A binder for this site has to deal with two kinds of chemistry at once. The target, a tetratricopeptide repeat protein from Candidatus Kryptonium thompsoni, presents aromatic rings that can be shielded from water alongside charged groups that are costly to bury without a partner.

Target sequence: MKIIDKIKKAEKLQNESKFAKALSIYEKVDKELPVDSFDKEWLFYLRLNEGHCARLAGEFKKATNYYRLALKIARKIDERAVADAYAGLGTALRAIGELRKAIEVFDIAQEIYKKIDDLEGQAYVLWARGGTLRFMGSLKHAFESFKKSLTLYKKLGDKAGIGYSLCGLGGVSRIMGNFEKSLEFYTEANDVFKKIKDKFGIAYSYCGIANANRMMENFYRNRRQARLDLYRTWEN

The starting design was an 80-residue minibinder that met the site mainly through its second helix, with support from its first.

Starting sequence: SIRERIAELQKQINVKRDELLAAREKAKRDRAAGASPGQQRRDDAEVRRVAAQLRELRRRQFRLKEFLESQQGVIRKPDQ

In silico complex, binder last:
């Protein structure tokens, strides 16, 4: 089977979320592909997708190794490839639990994307960084990262990015106890997802709305109970 | 929808991948035929141009897929 036919098969499996099978094929191609100046693009592509498939198959350490190999080749291509490799590495480091290191490499990718005026790259990394900061419990910093991401996605007119950045703000707000803000963000995300007919986004934001409403209901119920308990104390 | 945009991008990726293959095959054939250094430079520039376009399409598709993955919660930590 020719190398290109193997790549097509791996891409199909990857798009079907059969990440372990896709990874196996990409790895075979990687071993067969001779490395020269004309094949740097294919080698970079292979190692990025090996990283993606390994991460999504739950092989997080393997994913970090592939992204580091992709980074080595990216330095021989251009700065955008380097930033893409760092962004990928950040997602793998997050998955393995190296959260501070993930933030460090996301920041490196961000600085490169800024340098080359890649607003889409900046917005994506800020979104991924926000999720990582949330896992770290750095909720204020997570909120600011998602907010900056939202601003850039609005500049880009990228409604999917707008919706998911709003979901990030909604989730962080809920964890911070700002249930009304959480509801506002998820409602706005829901409206965006409806406009682009994103069924999964609509369902996800409805879950966010339901969670925010449930938390507000529990809060009001607890306040009502505390008031009743105080009244009973006064009577007794 | 995001899934429709991912599928549309896949069609564009398929076309651009075939263009990259064709550009690389042309560069190899021209070298084997004794192409001048000038022709080799033009062939190499075309390969790089098409490869950059393919990377851009794949980068866009990957970012959309990351959004879908975040919705499913498969990789998210249980502390939320």
């Amino acid at each position: 089977m020719k190398i290109i036919d193997k790549i097509k098969k791996a891409e199909k499996l990857q798009n079907e979320s059969k990440f372990a099978k896709a990874l196996s094929i990409y790895e075979k191609v990687d071993k067969e592909l001779p490395v020269d100046s004309f094949d740097k693009e294919w080698l970079f592509y292979l190692r990025l997708n090996e990283g993606h498939c390994a991460r999504l198959a739950g092989e997080f350490k393997k994913a970090t190794n592939y992204y580091r190999l992709a980074l080595k080749i990216a330095r021989k291509i251009d700065e955008r490839a380097v930033a893409d490799a760092y962004a990928g590495l950040g997602t793998a480091l997050r998955a393995i639990g190296e959260l501070r290191k993930a933030i460090e490499v996301f920041d490196i990718a961000q600085e490169i994307y800024k340098k080359i005026d890649d607003l889409e790259g900046q917005a994506y990394v800020l979104w991924a960084r926000g999720g990582t900061l949330r896992f770290m419990g750095s909720l204020k910093h997570a909120f600011e990262s998602f907010k900056k991401s939202l601003t850039l996605y609005k500049k880009l007119g990228d409604k999917a990015g707008i919706g998911y950045s709003l979901c990030g703000l909604g989730g962080v707000s809920r964890i911070m106890g700002n249930f009304e803000k959480s509801l506002e963000f998820y409602t706005e995300a829901n409206d965006v997802f409806k406009k682009i007919k994103d069924k999964f986004g609509i369902a996800y934001s409805y879950c966010g709305i339901a969670n925010a409403n449930r938390m507000m209901e529990n809060f009001y119920r607890n306040r009502r109970q505390a008031r009743l308990d105080l009244y009973r104390t006064w009577e007794n | 929808s995001i899934r429709e945009r991912i599928a549309e991008l896949q069609k564009q990726i398929n076309v651009k991948r075939d263009e990259l293959l064709a550009a690389r095959e042309k560069a190899k054939r021209d070298r084997a035929a004794g192409a001048s250094p000038g022709q080799q430079r033009r062939d190499d520039a075309e390969v790089r141009r098409v490869a950059a376009q393919l990377r851009e399409l794949r980068r866009r598709q990957f970012r959309l897929k990351e959004f879908l993955e975040s919705q499913q919660g498969v990789i998210r930590k249980p502390d939320q």

Every structure and binding effect here is a computational prediction, not a measurement. Each variant was made from, and compared with, the baseline, meaning the best design up to that point. Substitutions always refer to the binder.

The first variant was E66N. The glutamate formed a salt bridge with target R55 and lay against target Y124. Against the baseline, E66N was predicted to make a poorer binder. The asparagine hydrogen-bonded to both residues, while binder F62 lost its contact with Y124. A shorter, neutral amide was probably an inadequate replacement for a carboxylate facing an arginine.

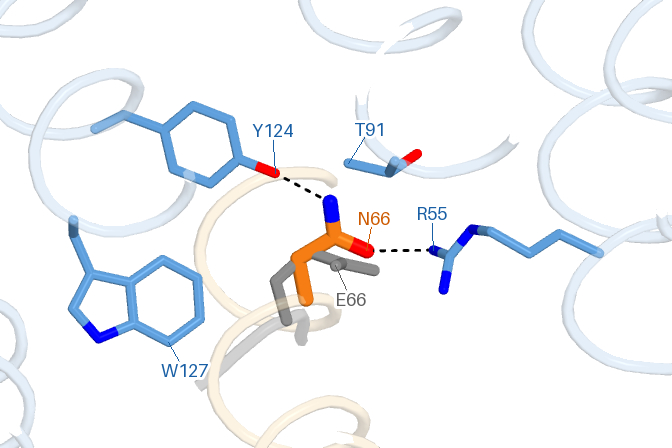
E66N near target R55, Y124 and W127, with the old side chain in gray, the new one in orange and target residues in blue. In every panel, a dashed line is a polar contact in that particular model; the discussion ignores those that don't recur across predictions.

R31P+Q80R changed a first-helix arginine that grazed target F38 and a terminal glutamine that grazed target R174. Introducing the pair left predicted binding about the same. The proline made no lasting contact, and the new arginine only brushed target R134, suggesting that both positions were peripheral. The baseline stayed.

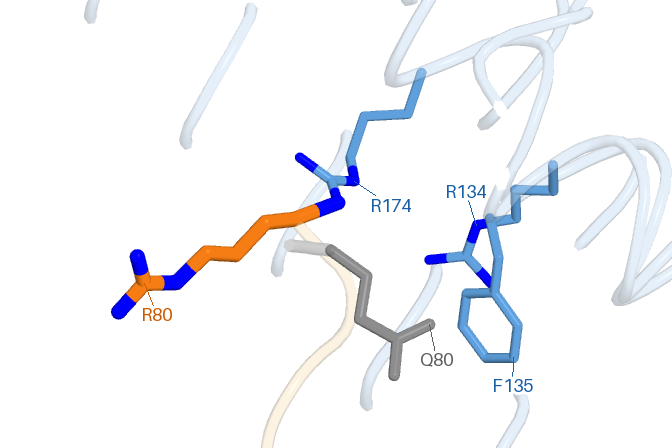
Q80R near target R134, F135 and R174.

R58H+Q71G altered two places on the second helix. R58 had a salt bridge to target E11 and both touched and hydrogen-bonded to target Y45, while Q71 rested against target Y164, F200 and Y204. The predicted effect was favorable, and this became the baseline. The histidine hydrogen-bonded to E11 and stayed against Y45, but the glycine hardly reached the target. New hydrogen bonds joined binder Q10 to target E11 and binder E66 to target Y124. Removing a polar amide from an aromatic patch may have helped, though neither substitution was tried alone.

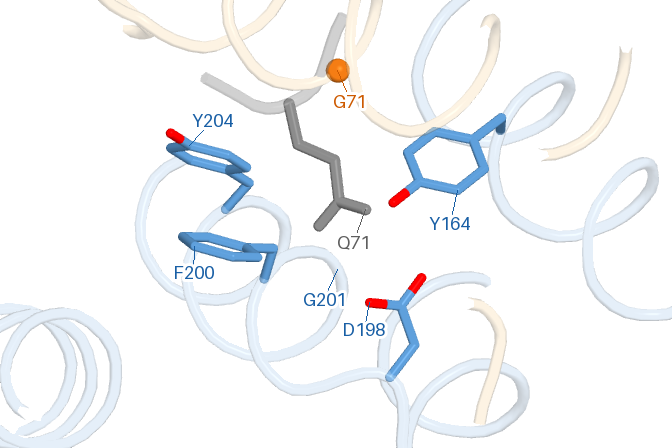
Q71G near target Y164, F200 and Y204.

In L21A+F62Y+R63E, the original leucine touched target I4, and the phenylalanine touched target H52 and Y124. The arginine had a salt bridge to target D84, a hydrogen bond to Y113 and contact with Y124. The variant was predicted to be a far poorer binder and was dropped. It could not be placed reliably on the target, so its contacts are unknown. Putting a negative charge near target D84 and E120 is a plausible cause, but the other substitutions may have contributed.

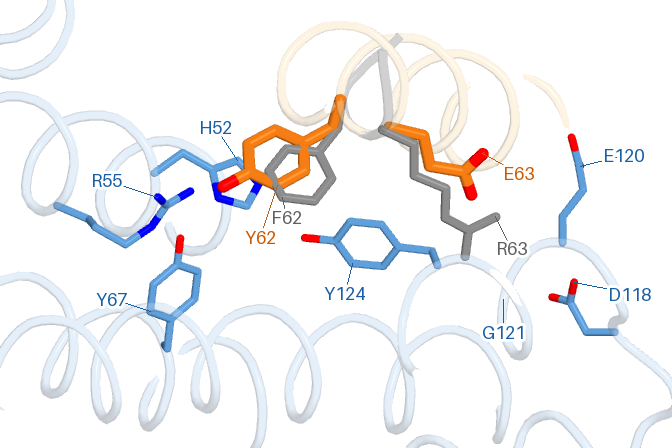
F62Y+R63E laid onto the earlier design's pose, near target H52, R55, D118, E120 and Y124.

Q72K replaced a glutamine that only skimmed target Y204. Introducing it raised predicted binding, and it was carried forward. The lysine lay against target F200, binder I75 settled onto target F200 and A203, and binder E66 reached target W127 while losing its hydrogen bond to Y124. Lysine has a long hydrocarbon stem, so the gain may have come from covering nonpolar surface at this end of the helix.

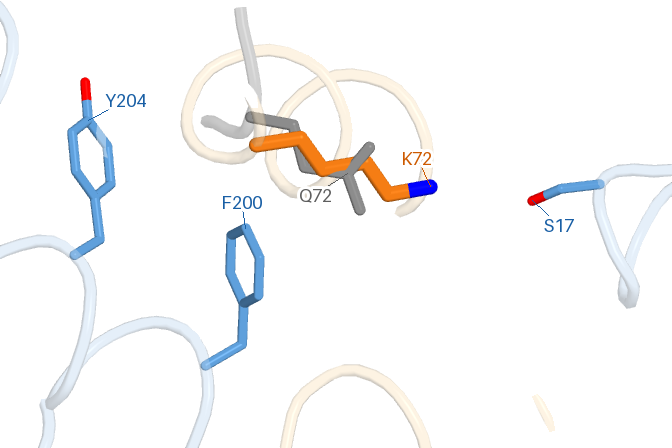
Q72K near target S17, F200 and Y204.

F67R+L68S changed a phenylalanine nestled among target W127, Y153, A160, G161 and Y164, along with a leucine touching target F200. The computed effect was roughly neutral, and the baseline stood. The binder shifted, and the arginine lay against both tyrosines, hydrogen-bonded to Y153 and formed a salt bridge with target D158. The serine made only glancing contact. The new polar bonds may have offset the lost hydrophobic burial.

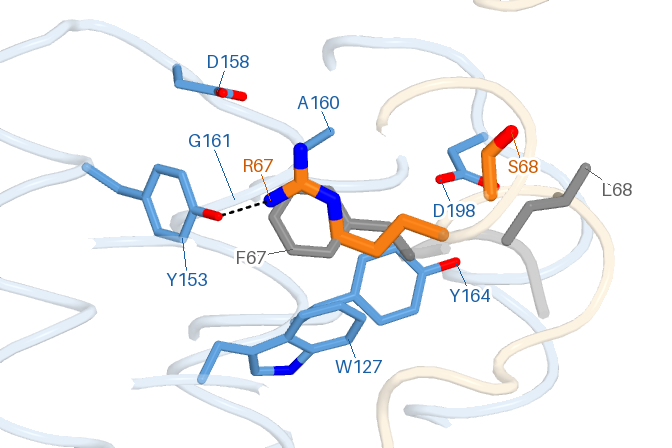
F67R+L68S near target W127, Y153, D158 and Y164.

K65V replaced a lysine that hydrogen-bonded to target N15. It was predicted to leave the binder essentially unchanged and was not adopted here. The valine touched target F19 instead, and binder F62 moved from target Y124 to L56. Exchanging a hydrogen bond for a small nonpolar contact appeared to be an even trade.

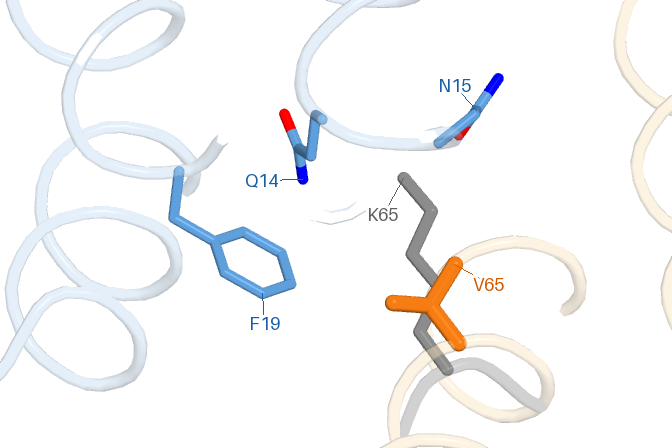
K65V near target Q14, N15 and F19.

Q61Y+G71E+I75T involved a glutamine at the fringe of target N15, a glycine just within reach of target F200 and Y204, and an isoleucine seated on target F200, A203 and Y204. Introducing the three lowered predicted binding, so they were discarded. The tyrosine made little contact, the glutamate lay against F200, and the threonine had no stable partner. The binder also shifted, losing its Q10 hydrogen bonds to target E11 and N15. Making the face over a hydrophobic patch more polar is a likely explanation, although the individual effects could not be separated.

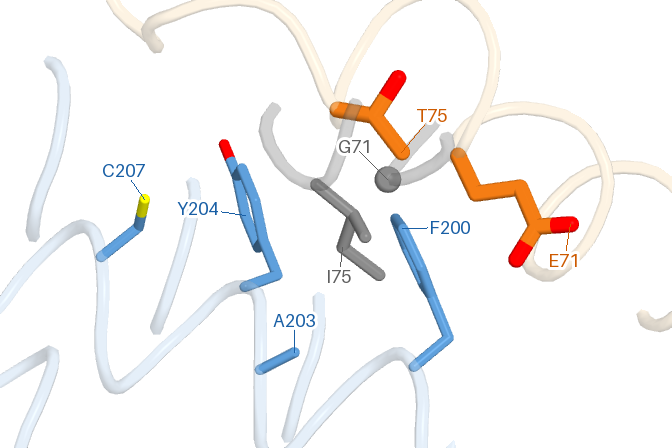
G71E+I75T near target F200, A203 and Y204.

I2V+F67H changed an isoleucine that touched target Y164 and D198, together with the phenylalanine in the pocket beside Y164. The predicted effect was unfavorable, and the baseline held. The valine kept only the D198 contact, without the former backbone hydrogen bond. The histidine still touched target W127, Y153 and Y164 and hydrogen-bonded to Y153, but no longer reached A160 or G161. Two smaller side chains may have left this region underfilled, without the salt bridge that arginine had found at position 67.

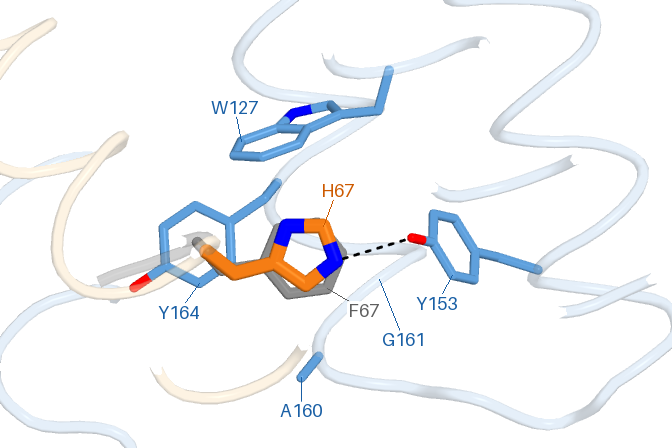
F67H near target W127, Y153, A160, G161 and Y164.

In R3Q+L64M, the original residues had only fleeting contact with target F200 and A160, respectively. Against the baseline, the pair was predicted to make about as good a binder. Neither replacement held a contact, as might be expected at the margin of an interface, and neither was kept.

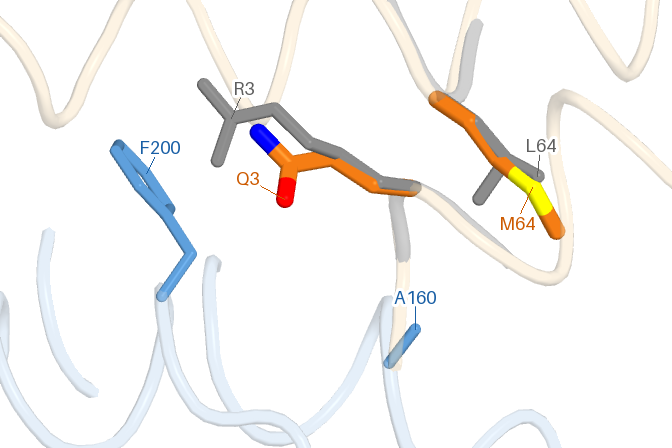
R3Q+L64M near target A160 and F200.

I2S+L54K+G71I replaced the isoleucine beside target Y164 and D198, a leucine grazing target W42, and the glycine near target F200 and Y204. Introducing them left predicted binding largely intact, with no change of baseline. The serine hydrogen-bonded to D198, and the lysine brushed target Y45. The new isoleucine covered Y164, F200 and Y204, but binder K72 lost F200 and binder E66 lost target W127. Position 71 evidently had room for a hydrophobic side chain, though gains and losses may have cancelled.

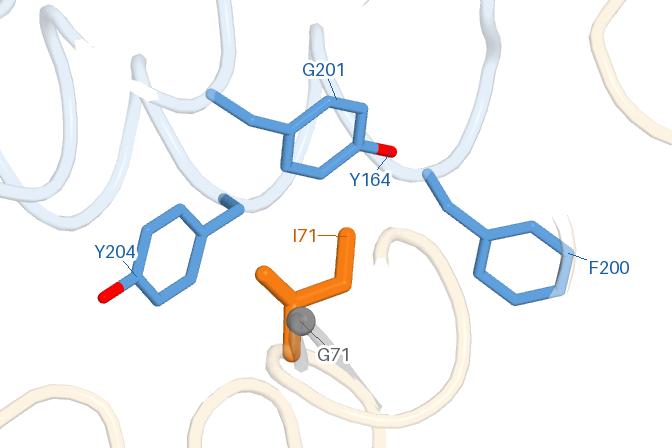
G71I near target Y164, F200 and Y204.

L21F+R63S+K72R changed the leucine on target I4, the arginine engaging target D84, Y113 and Y124, and the lysine on target F200. The modelled effect was about neutral, and the variant was set aside. The phenylalanine added target W42, the serine kept only Y124, and the new arginine scarcely met F200. Binder R5 gained a salt bridge with target D158. Such gains may have compensated, but a positive charge at 63 was apparently not essential.

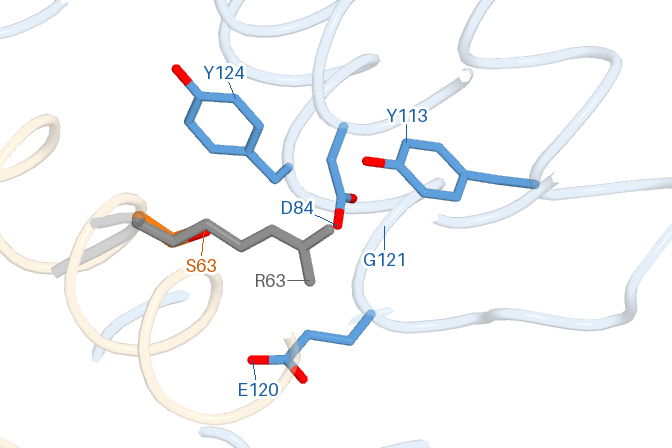
R63S near target D84, Y113, E120 and Y124.

L21I swapped the leucine touching target I4 for its isomer. The binder was predicted to be much the same, so leucine stayed. The isoleucine also touched I4, suggesting that this contact was insensitive to where the side chain branched.

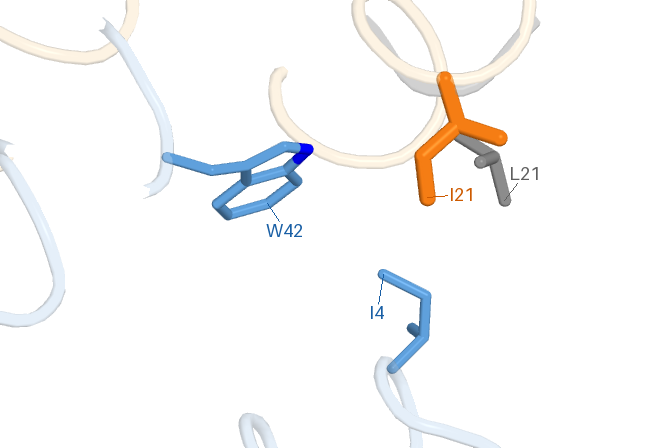
L21I near target I4 and W42.

R63T+E66A changed the arginine paired with target D84 and the glutamate paired with target R55. Introducing both reduced predicted binding, and they were not retained. Both replacements still touched target Y124, and the alanine kept target W127, but the two salt bridges were gone. Binder R59 gained bridges to target D118 and E120. Since a variant with serine at 63 had been tolerated and E66N alone had not, losing the glutamate is the likelier cause.

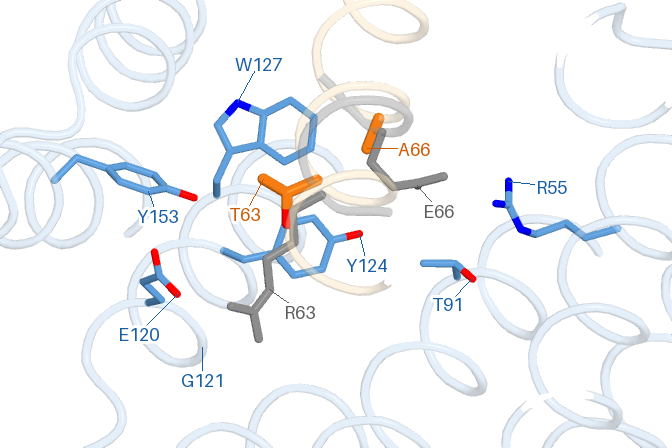
R63T+E66A near target R55, E120, Y124 and W127.

K65V+F67W+S70I replaced the lysine bonded to target N15, the phenylalanine in the aromatic pocket, and a serine against target W127. The predicted effect was favorable, and all three were carried forward. The valine again met target F19. The tryptophan contacted target Y153, A160, G161 and Y164, with a backbone-mediated hydrogen bond to Y164, while the isoleucine covered W127 and Y164. Binder R59 also bridged to target D118 and E120. K65V had been neutral alone, so fuller coverage of the aromatic cluster by positions 67 and 70 probably mattered more, though their shares are unknown.

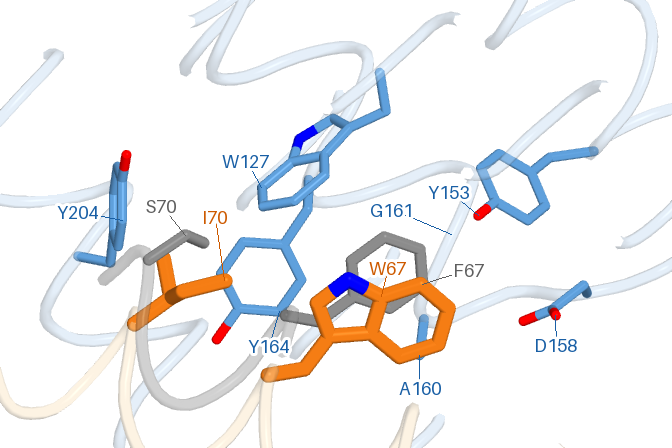
F67W+S70I near target W127, Y153, A160, G161 and Y164.

That variant was the best overall. Carrying R58H+K65V+F67W+S70I+Q71G+Q72K, it had a confidently modelled interface and was predicted to bind far better than the starting design.

Final sequence: SIRERIAELQKQINVKRDELLAAREKAKRDRAAGASPGQQRRDDAEVRRVAAQLRELHRRQFRLVEWLEIGKGVIRKPDQ

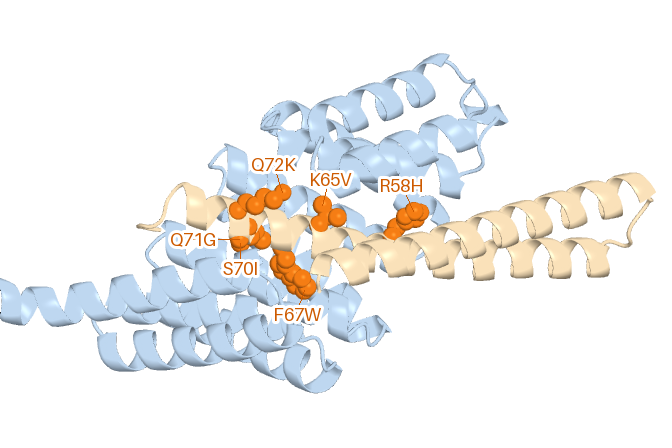
The final complex, with the target in pale blue, the binder in pale orange and the side chains that differ from the start as orange spheres.

For this target, the predictions favor a helix that pairs charges along its middle and covers nonpolar surface toward its end. Binder position 66 preferred glutamate opposite target R55. Binder arginines at 55, 59 and 63 complemented the acidic stretch of target E41, D78, D84, D118 and E120, although 63 was replaceable in one combination. Histidine at 58 and phenylalanine at 62 lay against target Y45 and H52, while binder Q10 and R17 engaged target E11 from the first helix.

Farther along, the favored combination was a large aromatic at binder 67 and a branched hydrophobic residue at 70, covering target W127, Y153 and Y164. Lysine at 72 and isoleucine at 75 covered target F200, and 71 could do without a side chain. The predictions argue against removing the negative charge at 66 and, less firmly because these came in combinations, against an acid at 63 or 71, a smaller ring at 67, or a small polar residue at 75. Substitutions at the margins, such as binder positions 3, 31, 64 and 80, offered no predicted gain.